Q: The target is a bacterial DUF1844 domain-containing protein: MSDKTCRENPMKGVPLDINFTTFIYSLSSSAMVTLGEAADPTTGKVEFHPQMAKHTIDVLGMLKEKFDNGLDEDERKLLCDIVYNLRMTYVNKNK

The starting design is a 64-residue minibinder: MSLVELLRREYSSEYELSDEEMERAIRELREFLKENGKNLDGFTEEEIKTVARYFNLVKIAEAQ

Backbone model:
Amino acid sequence: MSDKTCRENPMKGVPLDINFTTFIYSLSSSAMVTLGEAADPTTGKVEFHPQMAKHTIDVLGMLKEKFDNGLDEDERKLLCDIVYNLRMTYVNKNK
Amino acid sequence: MSLVELLRREYSSEYELSDEEMERAIRELREFLKENGKNLDGFTEEEIKTVARYFNLVKIAEAQ
Repeated sequence: MSDKTCRENPMKGVPLDINFTTFIYSLSSSAMVTLGEAADPTTGKVEFHPQMAKHTIDVLGMLKEKFDNGLDEDERKLLCDIVYNLRMTYVNKNK
Repeated sequence: MSLVELLRREYSSEYELSDEEMERAIRELREFLKENGKNLDGFTEEEIKTVARYFNLVKIAEAQ
């Protein structure tokens, strides 16, 4: 029986699959964790880090504004929805 | 290491990119954006550095 796939790194030769959408989702997920809306995947804890959250949200807002005409319709909707929801969450948590 | 932990270290100033690391991060960001039909026209230098830091950290987190 061959078990070379078990001995080999199964990710060897697989490109890092980062595209524009997954980049945006990674930032959004990080913002949700720092907003205390999801558990930190490393610590398992739920904590609120408002300065970190705001910084990440502001970066996403900058991308929305600066890329503007460079976004297709799906990307524009994604960023609009993400930024709006994160900003609303920040305001509600930071009262 | 998760993206949140990497950002925490960057935010606390425990780690800053050298000029050479930042230049590489910006170059890689430009290549990534080009592959995705985007560019950095209209971004200020500081905005480019900010986005490059985040992109670099996302890549580090995804590589783990």

Where do they meet?

A: The binder's three helices and its loops cover a mostly helical site. There the target offers hydrophobic Ile18, Phe20, Phe23, Leu27, Leu63 and Phe67, polar Ser30 and Thr56, and charged Lys66 and Glu75. All structures and outcomes here are computed, with nothing measured in a lab.

Q: What happens with the binder mutations L3F and K59P?

A: Leu3 touches target Ser26 and Ser30, and Lys59 touches target Ile18. Predicted binding is greatly reduced. Phe3 trades target Ser26 for Pro41, neighboring contacts shift, and Pro59 only grazes Ile18. Proline probably disrupts the third helix, though the bulkier ring may contribute.

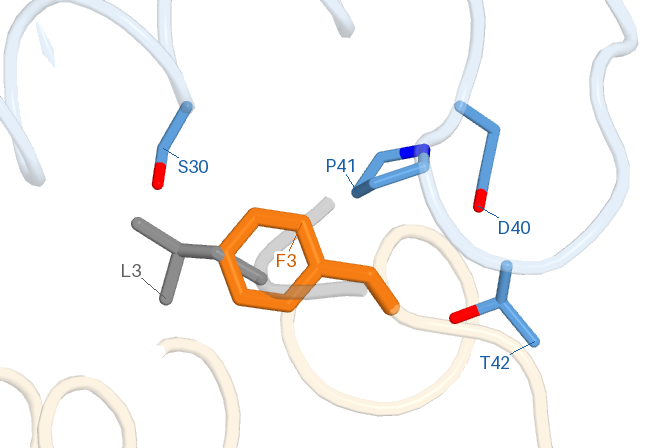
L3F near target Ser30 and Pro41, with the old binder overlaid on the new pose (old side chain gray, new orange, target blue). The close-ups each come from a single predicted structure, whose polar contacts are dashed; the description keeps to bonds found in a majority of the models.

Q: What about K59R with E62N?

A: Lys59 and Glu62 both rest against target Ile18. This mutant leaves predicted binding essentially unchanged. Both replacements keep that contact, suggesting it doesn't require those exact side chains.

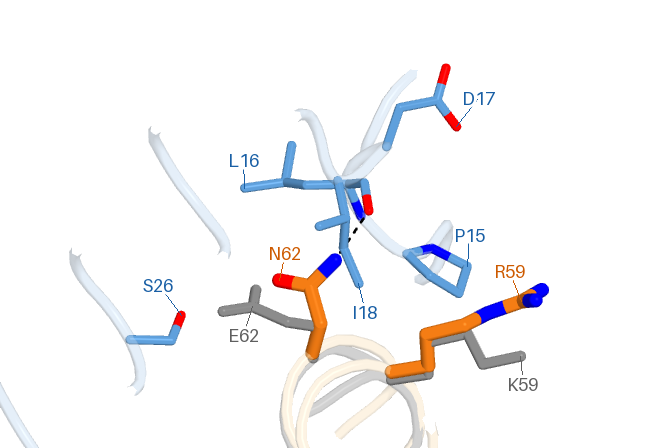
K59R and E62N beside target Ile18.

Q: And L33Y with V58D?

A: Leu33 meets target Phe67, while Val58 meets target Phe23 and Ser26. Predicted binding drops sharply, and no reliable pose emerges. Burying a charge beside Phe23 could be costly, as could fitting in the larger tyrosine.

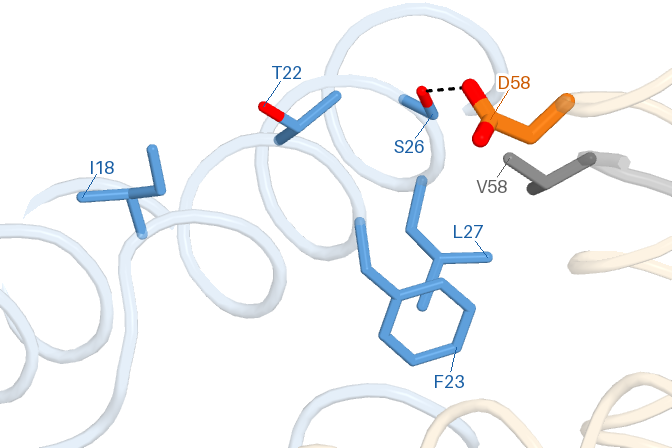
V58D near target Phe23 and Ser26.

Q: How do N36E and K38Q fare?

A: Asn36 hydrogen-bonds to the target backbone at Phe20. Lys38 touches target Phe20 and Phe67, bonds to Gly70's backbone and forms a salt bridge with Glu75. The pair reduces predicted binding. Both backbone bonds survive, but the bridge disappears and Glu36 sits near Glu75, so repulsion probably replaces attraction.

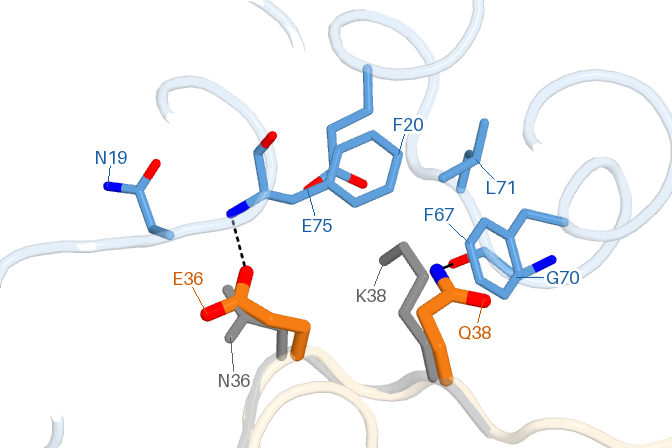
N36E and K38Q around target Phe20, Gly70 and Glu75.

Q: What do L7Q and E16V do?

A: Leu7, in the first helix, only brushes target Ser30, Met52 and Thr56, and loop residue Glu16 has no lasting contact. Predicted binding is improved, making this the best design so far. Gln7 hydrogen-bonds to both Ser30 and Thr56, while Val16 stays off the interface. Pairing those hydroxyls is the likely benefit, though neither mutation is tested alone.

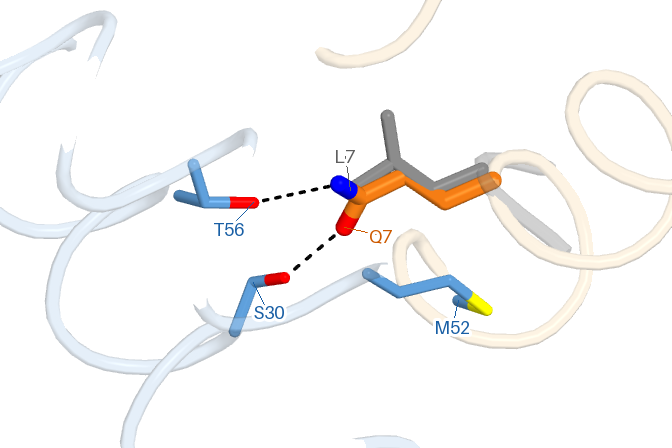
L7Q among target Ser30, Met52 and Thr56.

Q: Building on that, what about V51W and V58M?

A: In the third helix, Val51 touches target Leu63, and Val58 touches target Phe23 and Ser26. There is a large reduction in predicted binding. Trp51 additionally reaches target Phe20, Phe23 and Phe67, and Met58 keeps its partners. Despite the added contacts, the larger side chains may overfill the space.

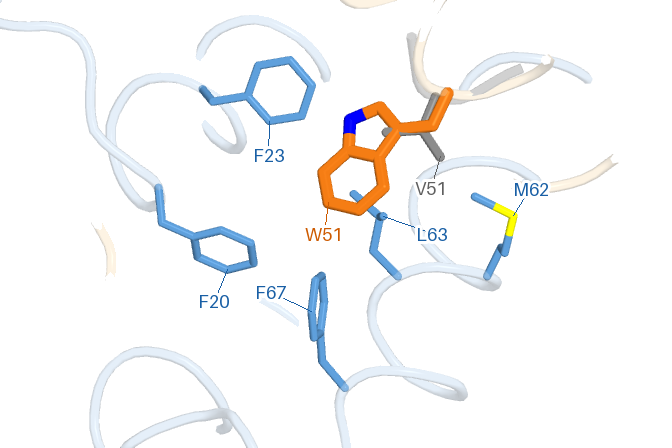
V51W among target Phe20, Phe23, Leu63 and Phe67.

Q: And G42K with Y54L?

A: Gly42's backbone bonds to target Lys66. Tyr54 lies against target Leu27, His55, Thr56 and Val59, hydrogen-bonding to Thr56. Predicted binding improves, and both mutations join the best design so far. Lys42 keeps the backbone bond, while Leu54 touches just Leu27 and Val59. Leucine may suit that hydrophobic pair and leave Thr56 to binder Gln7, but Lys42 could also contribute.

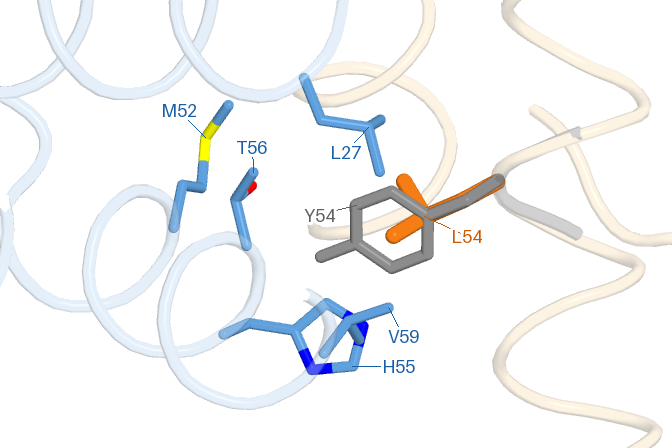
Y54L near target Leu27, Thr56 and Val59.

Q: From there, what comes of E5R and F32Y?

A: Glu5 contacts target Thr43, and Phe32 contacts target Ile18, Asn19 and Phe23. Predicted binding is reduced. Arg5 scarcely reaches target Asp40. Tyr32 bonds to Asn19's backbone and meets target Phe20, but leaves Ile18 and Phe23. The new bond may not repay the lost hydrophobic packing.

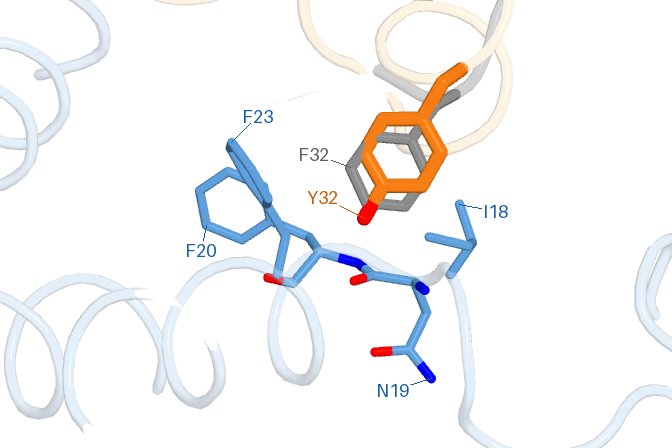
F32Y beside target Ile18, Asn19, Phe20 and Phe23.

Q: What about V51E with F55Y?

A: Val51 sits against target Leu63, and Phe55 against target Phe23. Predicted binding falls steeply. Both contacts persist, and Glu51 adds target Met62. A carboxylate in these hydrophobic surroundings is the likelier problem.

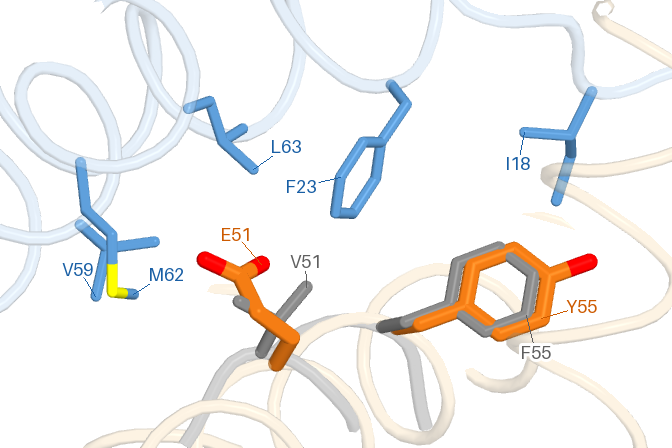
V51E and F55Y facing target Phe23, Met62 and Leu63.

Q: How does R8L with E20G turn out?

A: Arg8 leans on target Met52, while Glu20, in the second helix, makes no stable contact. This mutant greatly reduces predicted binding. It has no dependable pose, so contacts can't explain the loss, although glycine might destabilize the helix.

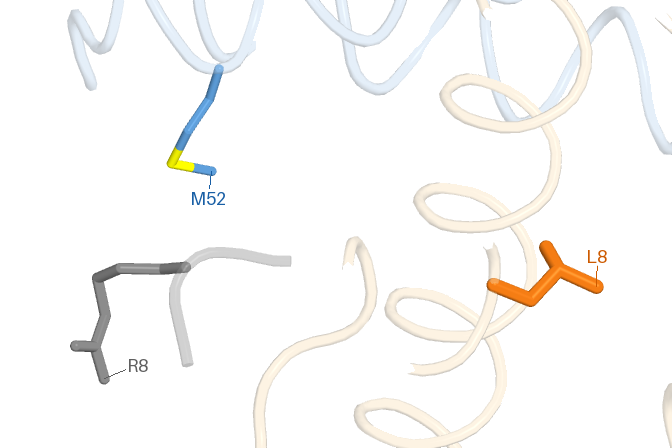
R8L near target Met52, with the mutant overlaid on the earlier design's pose.

Q: And R8L with F55Y?

A: Arg8 and Phe55 touch target Met52 and Phe23, respectively. Predicted binding stays about the same. Both contacts remain, and Leu8 adds target His49. Since these mutations seem tolerated, V51E and E20G probably drove the previous two losses.

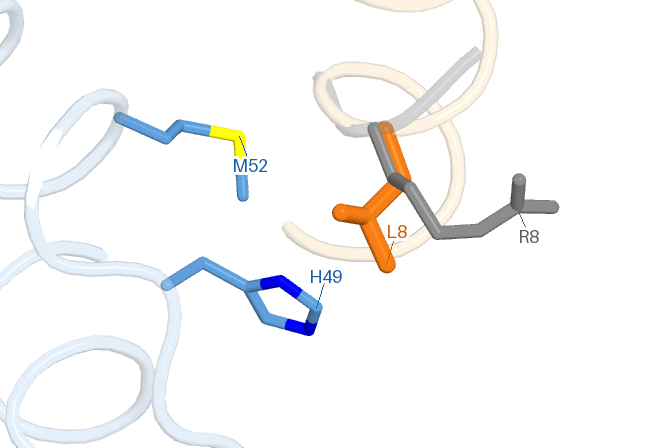
R8L beside target His49 and Met52.

Q: What if R8L comes with V4A?

A: Val4 touches target Ser30, Val33 and Thr34, a helical turn from Arg8 on target Met52. Predicted binding is about unchanged. Ala4 loses Thr34 but keeps Val33 and bonds to Ser30 through its backbone, while Leu8 again adds target His49. New contacts may offset the smaller side chain.

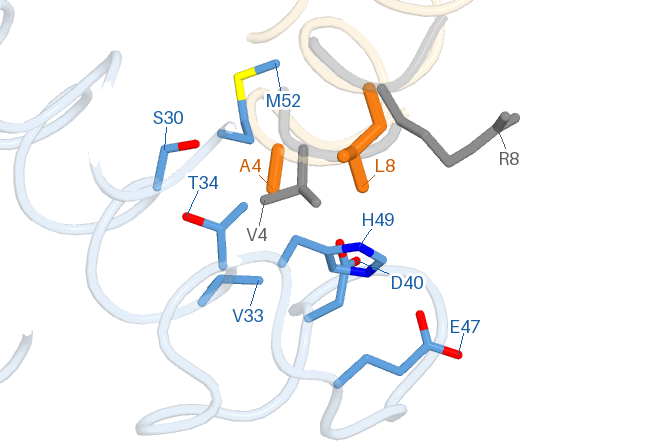
V4A and R8L near target Ser30, Val33, His49 and Met52.

Q: And R8L with K38M?

A: Arg8 touches target Met52. Lys38 lies along target Phe20, Phe67 and Leu71, bonding to Gly70 and Glu75. Here predicted binding is reduced. Leu8 behaves as before, and Met38 keeps the hydrophobic contacts but loses both polar bonds. As with K38Q, the missing positive charge is the likely cause.

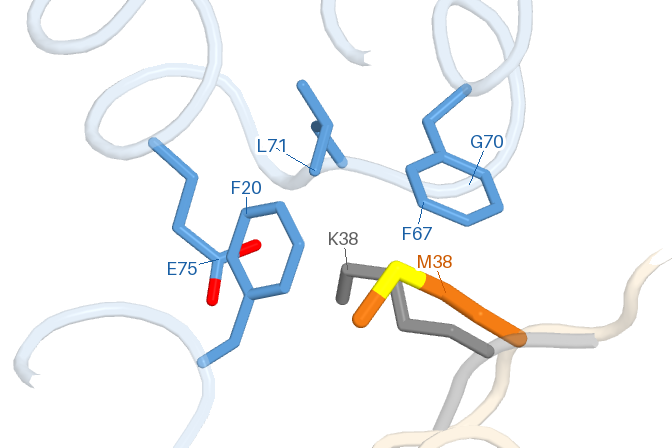
K38M among target Phe20, Phe67, Gly70 and Glu75.

Q: What happens with V4L and N39M?

A: Val4 nestles against target Ser30, Val33 and Thr34, while loop residue Asn39 skims target Phe67. The result is reduced predicted binding. Met39 remains marginal, and Leu4 exchanges valine's partners for target Asp40, suggesting that leucine is too long for that spot.

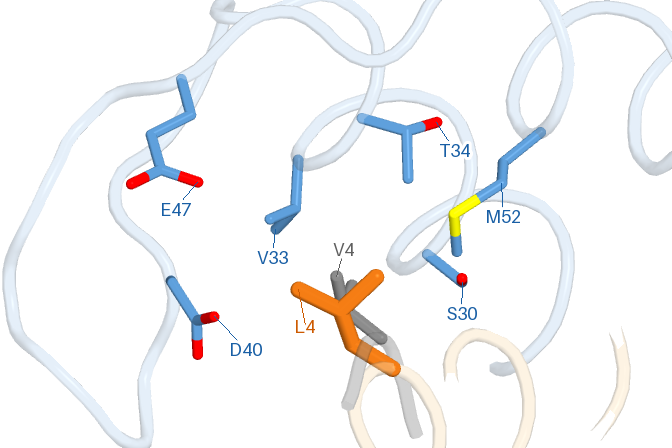
V4L near target Ser30, Val33, Thr34 and Asp40.

Q: How about R8Q with F55Y?

A: Arg8 starts on target Met52, and Phe55 on target Phe23. Predicted binding holds roughly steady. Both contacts survive, and Gln8 hydrogen-bonds to target His49, perhaps gaining little over bonding to water.

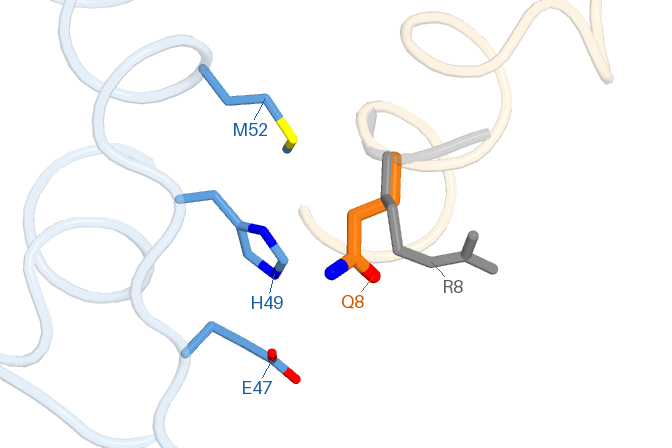
R8Q beside target His49 and Met52.

Q: And R8N with L33M?

A: Arg8 contacts target Met52, and Leu33, in the second helix, contacts target Phe67. There is no clear change in predicted binding. Asn8 keeps its partner, and Met33 reaches target Phe20 as well as Phe67. Flexible methionine seems an adequate substitute for leucine.

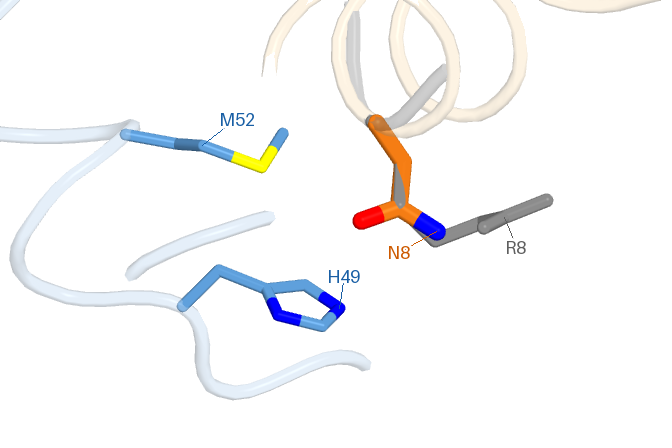
R8N near target His49 and Met52.

Q: What do Q7D and R8K do?

A: Gln7 links target Ser30 and Thr56, and Arg8 touches target Met52. Predicted binding is reduced, even though Lys8 gains a salt bridge with target Asp40. Asp7 bonds only to Ser30. Given the tolerance at position 8, aspartate's shorter reach and charge are the likelier causes.

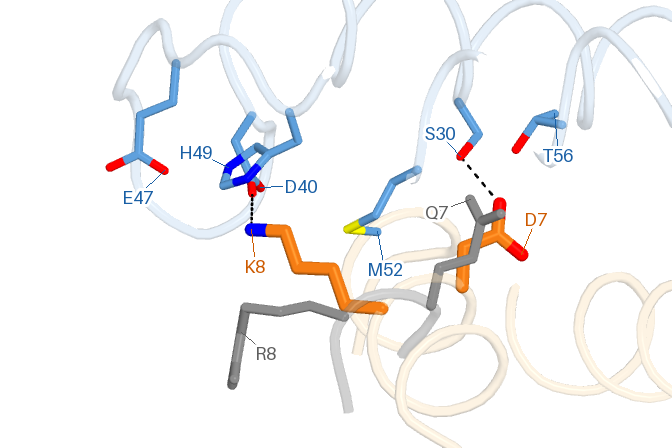
Q7D and R8K among target Ser30, Asp40, Met52 and Thr56.

Q: And L33Y with E62D?

A: Leu33 rests on target Phe67, and Glu62 on target Ile18. Predicted binding is greatly reduced. Both partners are retained, so the contacts don't explain it. Both L33Y mutants fare poorly, whereas position 62 accepts asparagine, hinting that tyrosine is too bulky or polar here.

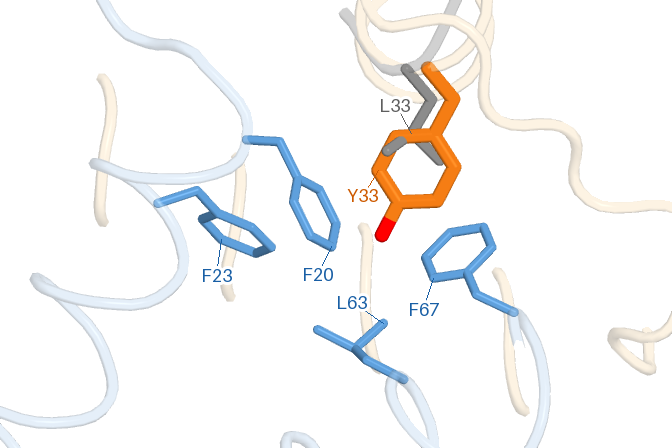
L33Y among target Phe20, Phe23, Leu63 and Phe67.

Q: Which design is best overall?

A: The one carrying L7Q, E16V, G42K and Y54L, with a confidently modelled interface and improved predicted binding over the start: MSLVELQRREYSSEYVLSDEEMERAIRELREFLKENGKNLDKFTEEEIKTVARLFNLVKIAEAQ

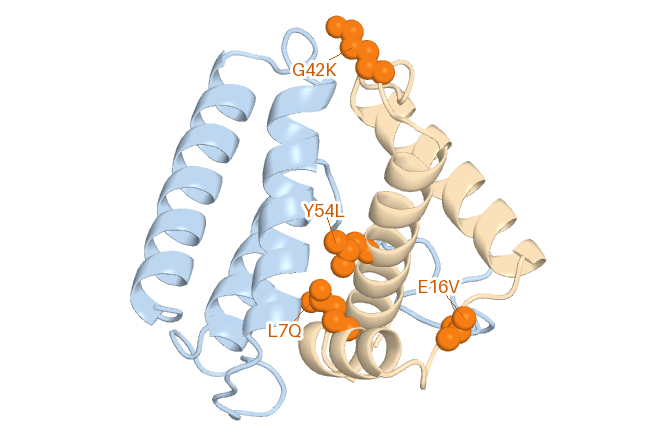
The final complex, with the target pale blue, the binder pale orange and the mutated side chains as orange spheres.

Q: What does this target want from a binder?

A: The predictions favor hydrophobic side chains of the right size: binder Phe32, Leu33, Phe43, Val51, Leu54, Phe55 and Val58 cover the target's patch around Phe23, Leu27, Leu63 and Phe67. They also favor well-placed polar groups, with Gln7 spanning target Ser30 and Thr56, and Lys38 reaching target Gly70 and Glu75. Binder position 4 seems to prefer a small side chain, while position 8 accepts many.

Because the mutations come in pairs, individual effects are inferred. Still, the predictions argue against acids at binder positions 7, 36, 51 and 58, large rings at 33 and 51, losing the charge at 38, and proline or glycine within helices. Extra contacts alone don't ensure better predicted binding.